# Shaping a nanobody against an acidic helical surface

Charged side chains are comfortable in water, so a binder that covers them must offer suitable partners in return. This site, on a bacterial four helix bundle protein, poses that problem: it is rich in glutamate and aspartate, with nonpolar and basic residues among them.

Target sequence: MEVRSYRDLMVWKKSMDLAAAVYRLTRQMPKQEEYRITSQMIRASTSVPANIAEGHGRGTRKDYANFVSIARGSLFELETFVLLVQHLKIAEDEQCVSILEQADEVSRMLTALRARLVPRT

Starting nanobody: EVQLVESGGGVVQPGGSLRLSCAASGFTIGYRNMYWYRQAAGIERELIARISVTGDIDYVDSVKGRFTISRDNSENTMYLQMNSLRAEDTGLYYCAKKDWKLFKRGEMIWGQGTLVTVSS

Predicted structure:
């Protein structure tokens, strides 16, 4: 089947699942973190599917690839925050690892997508 | 202490079947991307199967339709069902996972391996 909507993209679907998992993790963190790290984690995680969708709607492969790169940047930012809260023991170790594993899966998909959009010389 | 212990290897005729097990301790297997690799003599380890934390499964083309990866979270064990075995499937089979400690940079943790020999 031809891909006609960003909602048909597996990477978008998986990035939405990732954002939901991050949201659930942040609800279990200490409430004093709500305005410190929690909002940053949610912003980074929701930026991933948002940038995939925006890139998909652009008119050129170059623009699409640029938004995929932005999505990867947000993913690395999320990874950094999750590693930090794991290190500080303010979030459960197993839940942090689960999110890191999902982020790694999305990262591999974004890398493959970008490679198809921008040929190397 | 994190450990991965493979078992179930052995000698089998071409066309035969084996089921490999990867028993995990020190972590919960259901919250991890888990991997099977194999290594033939004189060759680097080759990824052959992967099961993601969300349950997505990938295989290398040479084993698609013949091998099935699965896991049993209640036993904390991953499996590789190998059917229609061929001589080229001979090798040492490893299970693996990534290490997600802050300063480990996602390095792989390996089991000791279990030997599979397919010979006529």
């Amino acid at each position: 089947m031809e891909v006609r909507s960003y909602r048909d993209l597996m990477v978008w679907k998986k990035s939405m699942d990732l954002a939901a998992a991050v949201y659930r993790l942040t609800r279990q963190m200490p409430k004093q973190e709500e305005y410190r790290i929690t909002s940053q984690m949610i912003r980074a995680s929701t930026s991933v599917p948002a940038n995939i969708a925006e890139g998909h709607g652009r008119g050129t492969r170059k623009d699409y690839a640029n938004f995929v790169s932005i999505a990867r940047g947000s993913l690395f930012e999320l990874e950094t925050f999750v590693l930090l809260v794991q290190h500080l023991k303010i979030a459960e170790d197993e839940q942090c690892v689960s999110i890191l594993e999902q982020a790694d899966e999305v990262s591999r998909m974004l890398t493959a997508l970008r490679a198809r959009l921008v040929p190397r010389t | 202490e994190v450990q991965l212990v493979e078992s179930g290897g052995g000698v089998v005729q071409p066309g035969g079947s084996l089921r490999l097990s990867c028993a995990a301790s020190g972590f919960t297997i259901g919250y991890r991307n888990m991997y099977w690799y194999r290594q033939a003599a004189g060759i680097e380890r080759e990824l052959i199967a992967r099961i993601s934390v969300t349950g997505d499964i990938d295989y290398v083309d040479s084993v698609k339709g013949r091998f099935t990866i699965s896991r049993d979270n209640s036993e904390n064990t991953m499996y590789l069902q190998m059917n229609s075995l061929r001589a080229e499937d001979t090798g040492l089979y490893y299970c693996a996972k990534k290490d997600w400690k802050l300063f480990k940079r996602g390095e792989m943790i390996w089991g000791q391996g279990t030997l599979v020999t397919v010979s006529s």

Every structure and outcome here comes from computation, and none is measured. Numbering runs sequentially along each chain. Edits are always to the nanobody, and each design is built on and compared with the best so far, the current lead.

## Design 1: Tyr31Leu and Asn33Thr

In the binding loop CDR1, Tyr31 rests against target Glu94 and Ser98, while Asn33 hydrogen-bonds to target Glu101. What happens with leucine and threonine?

Prediction: Binding is reduced. The nanobody cannot be placed reliably, and neither edit can be blamed alone.

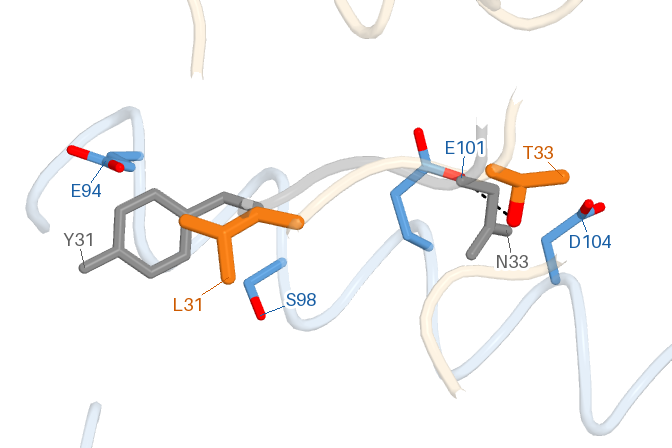
Tyr31Leu and Asn33Thr near target Glu94, Ser98 and Glu101, with old side chains gray, new ones orange and target residues blue. Throughout, dashed lines are the polar contacts of just the one model drawn; some don't hold up in repeat predictions, and the text doesn't count them.

## Design 2: Asp56Gln

Asp56 in CDR2 forms a salt bridge with target Lys14 but lies near the like charge of target Glu105. How does neutral glutamine fare?

Prediction: This is a poorer predicted binder. Gln56 only grazes target Glu105 and Met109, apparently offering little to replace the bridge.

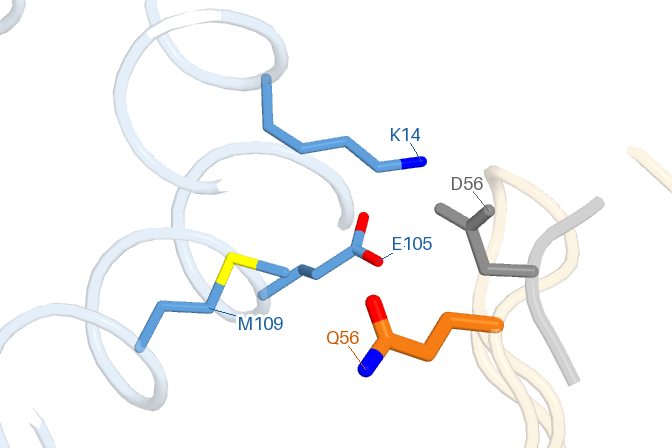
Asp56Gln with target Lys14, Glu105 and Met109.

## Design 3: Asp56Tyr

What if tyrosine replaces that same partner of target Lys14?

Prediction: Binding is about unchanged, and the lead stays. Tyr56 loses the bridge and hardly reaches target Glu105, so the bridge seems dispensable. New packing of binder Ser52 against that glutamate may compensate.

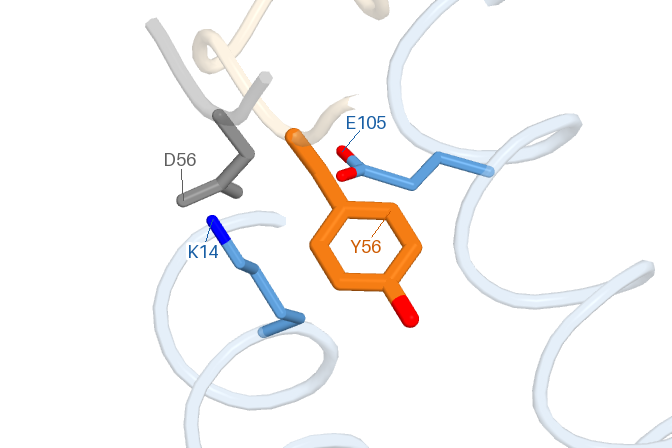
Asp56Tyr with target Lys14 and Glu105.

## Design 4: Asn33Arg

Asn33 hydrogen-bonds to both the side chain and backbone of target Glu101. What does a positive arginine do here?

Prediction: Binding is greatly reduced, with no dependable arrangement of the complex. Despite its complementary charge, arginine is probably too long for this close contact.

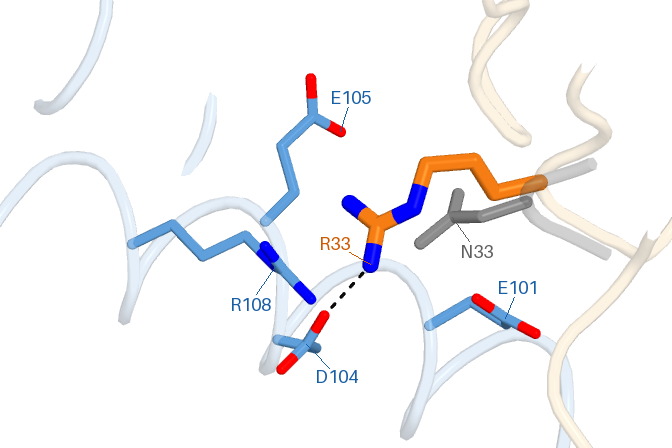
Asn33Arg with target Glu101, Asp104, Glu105 and Arg108.

## Design 5: Trp100Met

Trp100 in CDR3 lies against target Val97, Leu100, Glu101 and Asp104, and hydrogen-bonds to that glutamate. How does flexible methionine compare?

Prediction: It makes a poorer predicted binder. Met100 retains packing with target Val97 and Glu101 only, suggesting that tryptophan's broad ring and hydrogen bond matter.

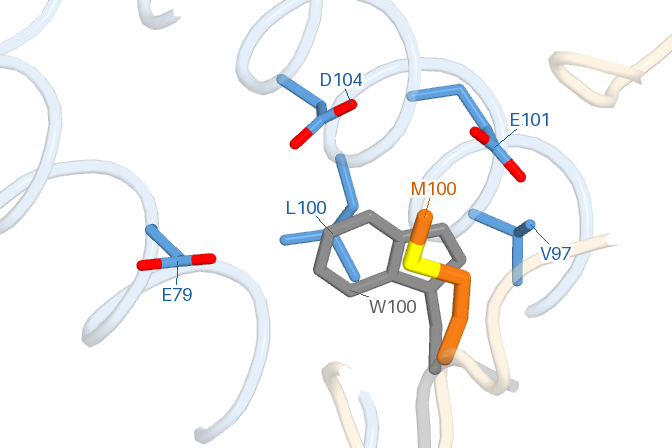
Trp100Met with target Val97, Leu100, Glu101 and Asp104.

## Design 6: Tyr31Arg and Trp100Tyr

Tyr31 touches target Glu94 and Ser98, and Trp100 covers the patch around target Leu100. What follows from arginine and tyrosine in their places?

Prediction: Binding is reduced. The modelled complex is too uncertain for its contacts to explain why.

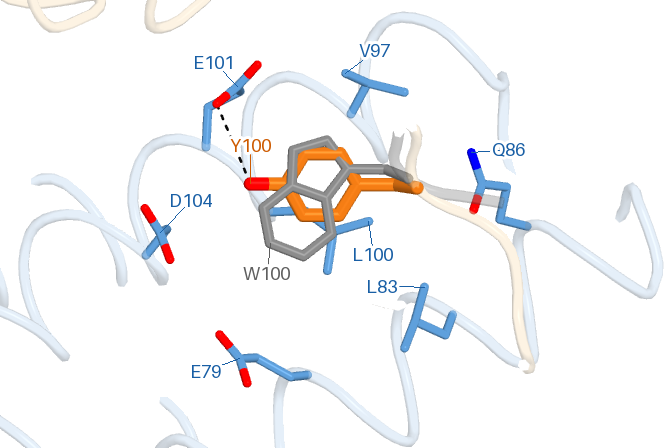
Trp100Tyr with target Val97, Leu100, Glu101 and Asp104.

## Design 7: Phe27Tyr and Trp100Tyr

Phe27 in CDR1 just brushes target Glu94, whereas Trp100 contacts the same helix extensively. What if both become tyrosine?

Prediction: The result is a far poorer predicted binder, without a reliable placement. Trp100Tyr, shared with the previous design, is a plausible cause but is not isolated.

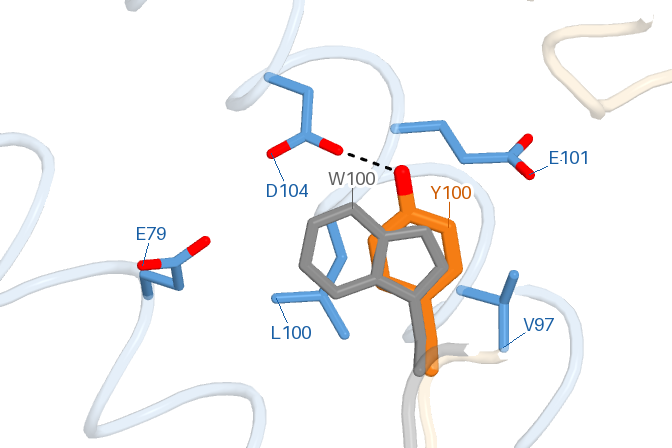
Trp100Tyr beside target Glu79, Val97, Leu100, Glu101 and Asp104.

## Design 8: Lys98His and Leu102Ser

In CDR3, Lys98 forms a salt bridge with target Asp104, and Leu102 leans on target Leu83 and His87. How do histidine and serine fare?

Prediction: Binding is sharply reduced, and no trustworthy complex emerges. Mostly neutral histidine probably weakens the charge pairing, while serine offers little nonpolar surface; either could be responsible.

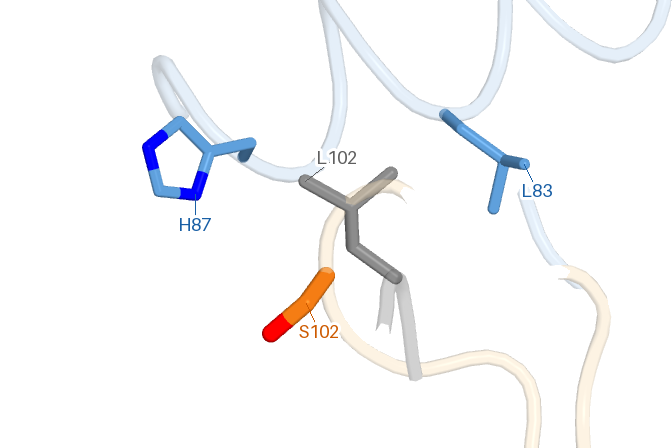
Leu102Ser with target Leu83 and His87.

## Design 9: Arg32His

Arg32 in CDR1 makes a salt bridge with target Glu94 and touches target Val97 and Glu101. What does the shorter histidine do?

Prediction: Binding is improved, and this becomes the current lead. His32 keeps the contact with target Val97, while binder Thr28 now hydrogen-bonds to target Glu94. Removing the long arginine may let the loop settle differently, repaying the lost bridge.

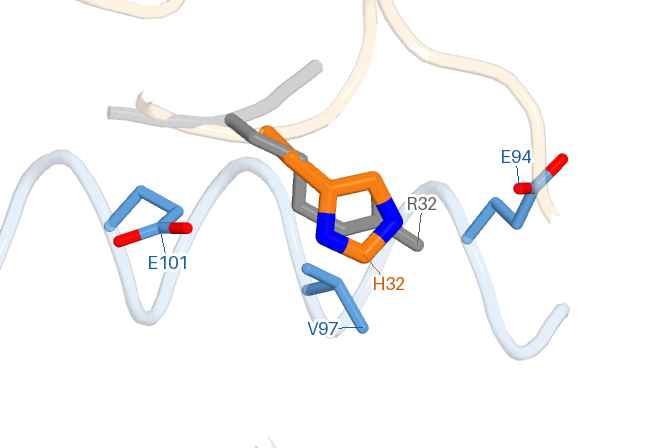
Arg32His with target Glu94, Val97 and Glu101.

## Design 10: Tyr31Leu

In the new lead, Tyr31 lies against target Glu94. What does leucine do on its own?

Prediction: It gives a poorer predicted binder. Leu31 touches target Glu94 and Ser98, so the contacts do not explain the decline.

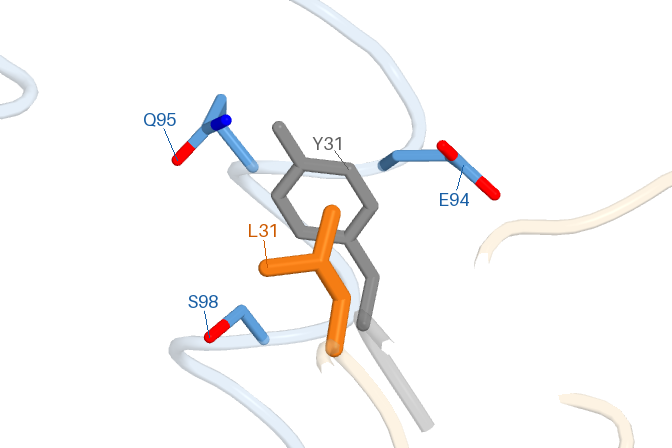
Tyr31Leu with target Glu94, Gln95 and Ser98.

## Design 11: Thr28Lys and Asp56Gln

Thr28 in CDR1 hydrogen-bonds to target Glu94 through both backbone and side chain, and Asp56 pairs with target Lys14. What happens with lysine and glutamine?

Prediction: Binding is reduced. Lys28 keeps only the backbone bond and forms no salt bridge, while Gln56 scarcely meets target Lys14. Asp56Gln is unfavorable alone in design 2, so it probably contributes.

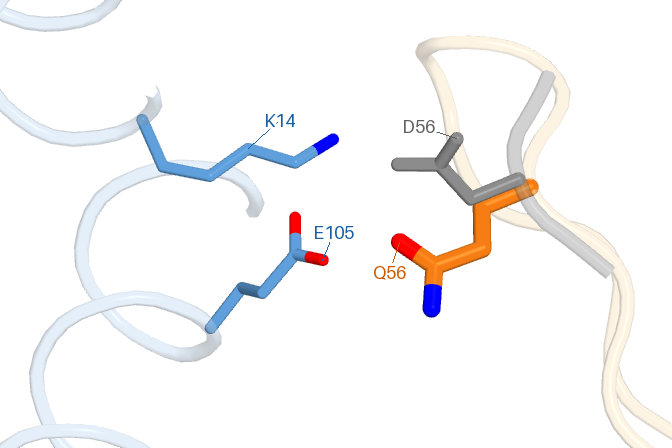
Asp56Gln with target Lys14 and Glu105.

## Design 12: Thr28Ile and Lys98Val

Thr28 and Lys98 are polar partners for target Glu94 and Asp104, respectively. What if both turn nonpolar?

Prediction: This design is a poorer predicted binder. Ile28 keeps the backbone bond but trades its side-chain bond for packing, and Val98 makes no lasting contact. The lost pairings seem to outweigh a new salt bridge from binder Arg105 to target Glu79.

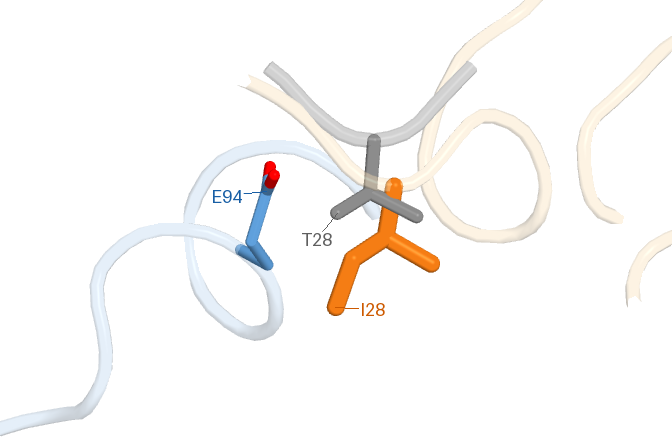
Thr28Ile with target Glu94.

## Design 13: Trp100Phe

Trp100 spans target Val97, Leu100, Glu101 and Asp104. How does another aromatic residue, phenylalanine, compare?

Prediction: Binding is reduced. Phe100 reaches only target Leu100 and Glu101, and its ring has no hydrogen-bond donor. Aromatic character alone appears insufficient.

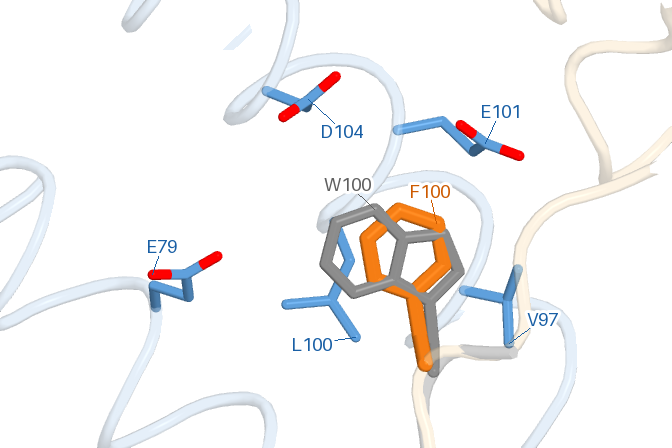
Trp100Phe with target Val97, Leu100, Glu101 and Asp104.

## Design 14: Tyr31Leu and Leu102Phe

Tyr31 meets target Glu94, and Leu102 meets target Leu83 and His87. What comes of leucine at the first position and phenylalanine at the second?

Prediction: A poorer predicted binder results. Both positions keep their contacts and Phe102 adds target Leu84, but binder Thr28 loses its backbone bond to target Glu94. Tyr31Leu is unfavorable alone, leaving phenylalanine's effect unclear.

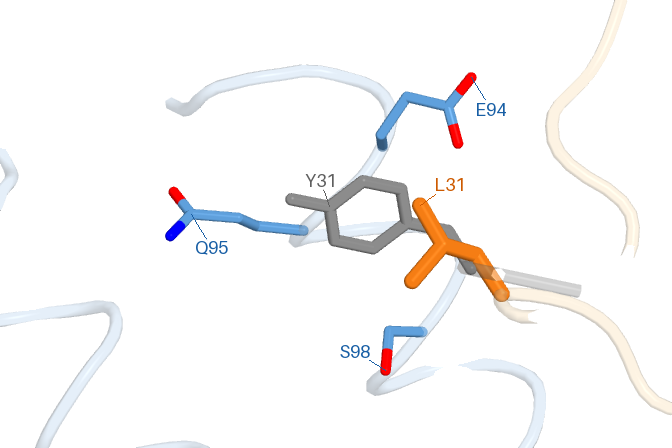
Tyr31Leu beside target Glu94, Gln95 and Ser98.

## Design 15: His32Asn and Asn33Asp

His32 touches target Val97, and Asn33 hydrogen-bonds to target Glu101. How do asparagine and a negative aspartate fare?

Prediction: Binding is improved, and both edits pass into the current lead. Asn32 only skims target Val97 and Glu101. Asp33 keeps a backbone bond to that glutamate but brings a like charge close to it. These contacts do not account for the gain.

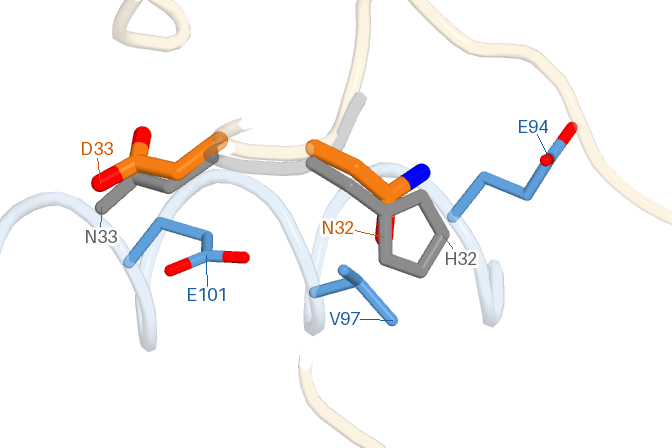
His32Asn and Asn33Asp with target Glu94, Val97 and Glu101.

## Design 16: Tyr31Thr and Leu102Asp

Tyr31 rests on target Glu94 and Ser98, and Leu102 on target Leu83 and His87. What do the smaller, polar threonine and aspartate do?

Prediction: Binding is reduced. Thr31 gains a hydrogen bond to target Glu94 as binder Thr28 loses one, and Asp102 hardly contacts target His87. A charge probably suits the nonpolar target Leu83 poorly, though the edits are not separated.

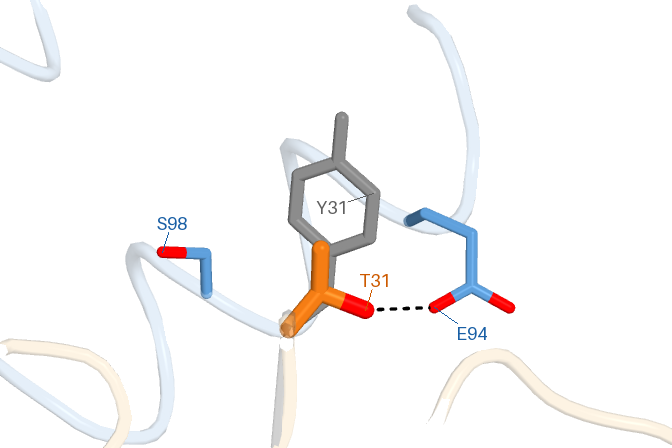
Tyr31Thr with target Glu94 and Ser98.

## Design 17: Asp33Thr and Arg105Val

Asp33 sits near the like charge of target Glu101, and Arg105 in CDR3 forms a salt bridge with target Glu79. What happens with threonine and valine?

Prediction: This is a better predicted binder and becomes the current lead. Thr33 hydrogen-bonds to target Glu101 through backbone and side chain, and Val105 settles against target Leu83. Binder Ser52 and Thr54 gain hydrogen bonds to target Glu105. Relieved repulsion and nonpolar packing may both help. Thr33 also appears in design 1, a reminder that a poor combination does not condemn each of its edits.

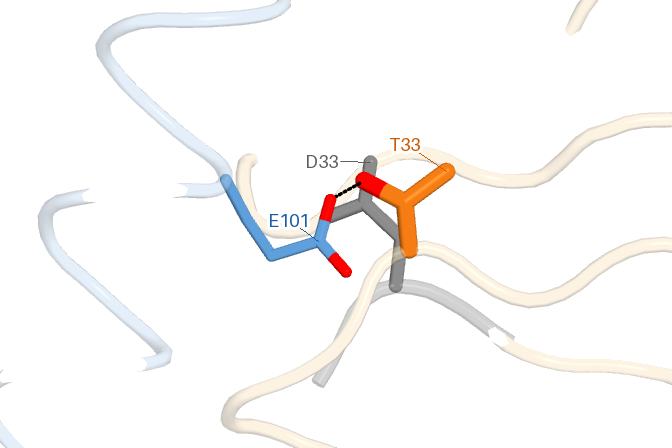
Asp33Thr with target Glu101.

## The overall best design

Design 17 carries Arg32Asn, Asn33Thr and Arg105Val relative to the start. It is a far better predicted binder than the starting nanobody, with a confidently modelled interface.

Final sequence: EVQLVESGGGVVQPGGSLRLSCAASGFTIGYNTMYWYRQAAGIERELIARISVTGDIDYVDSVKGRFTISRDNSENTMYLQMNSLRAEDTGLYYCAKKDWKLFKVGEMIWGQGTLVTVSS

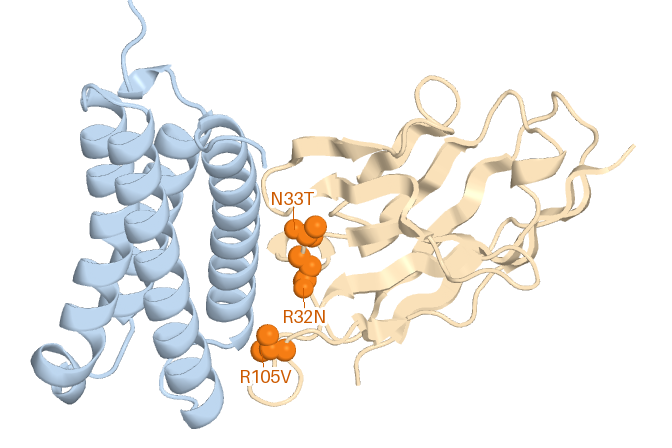
The final complex, with the target pale blue, the binder pale orange and side chains that differ from the start as orange spheres.

## What this target wants

In CDR3, the predictions favor tryptophan at binder position 100, where it covers target Val97 and Leu100 and hydrogen-bonds to target Glu101. Paired edits give less direct support to nonpolar Leu102 and Val105 against target Leu83, and to positive Lys98 opposite target Asp104.

In CDR1, the favored pattern is Thr28 bonding to target Glu94, tyrosine at 31, and compact polar residues at 32 and 33. In CDR2, the hydroxyls of Ser52 and Thr54 meet target Glu105. Binder Asp56 pairs with target Lys14, although tyrosine does about as well.

The predictions argue against smaller replacements for Trp100, leucine at 31, glutamine at 56 and arginine at 33, and more tentatively against small polar residues at 102. Acidic as this surface is, they favor fit and well-placed hydrogen bonds over simply adding positive charge.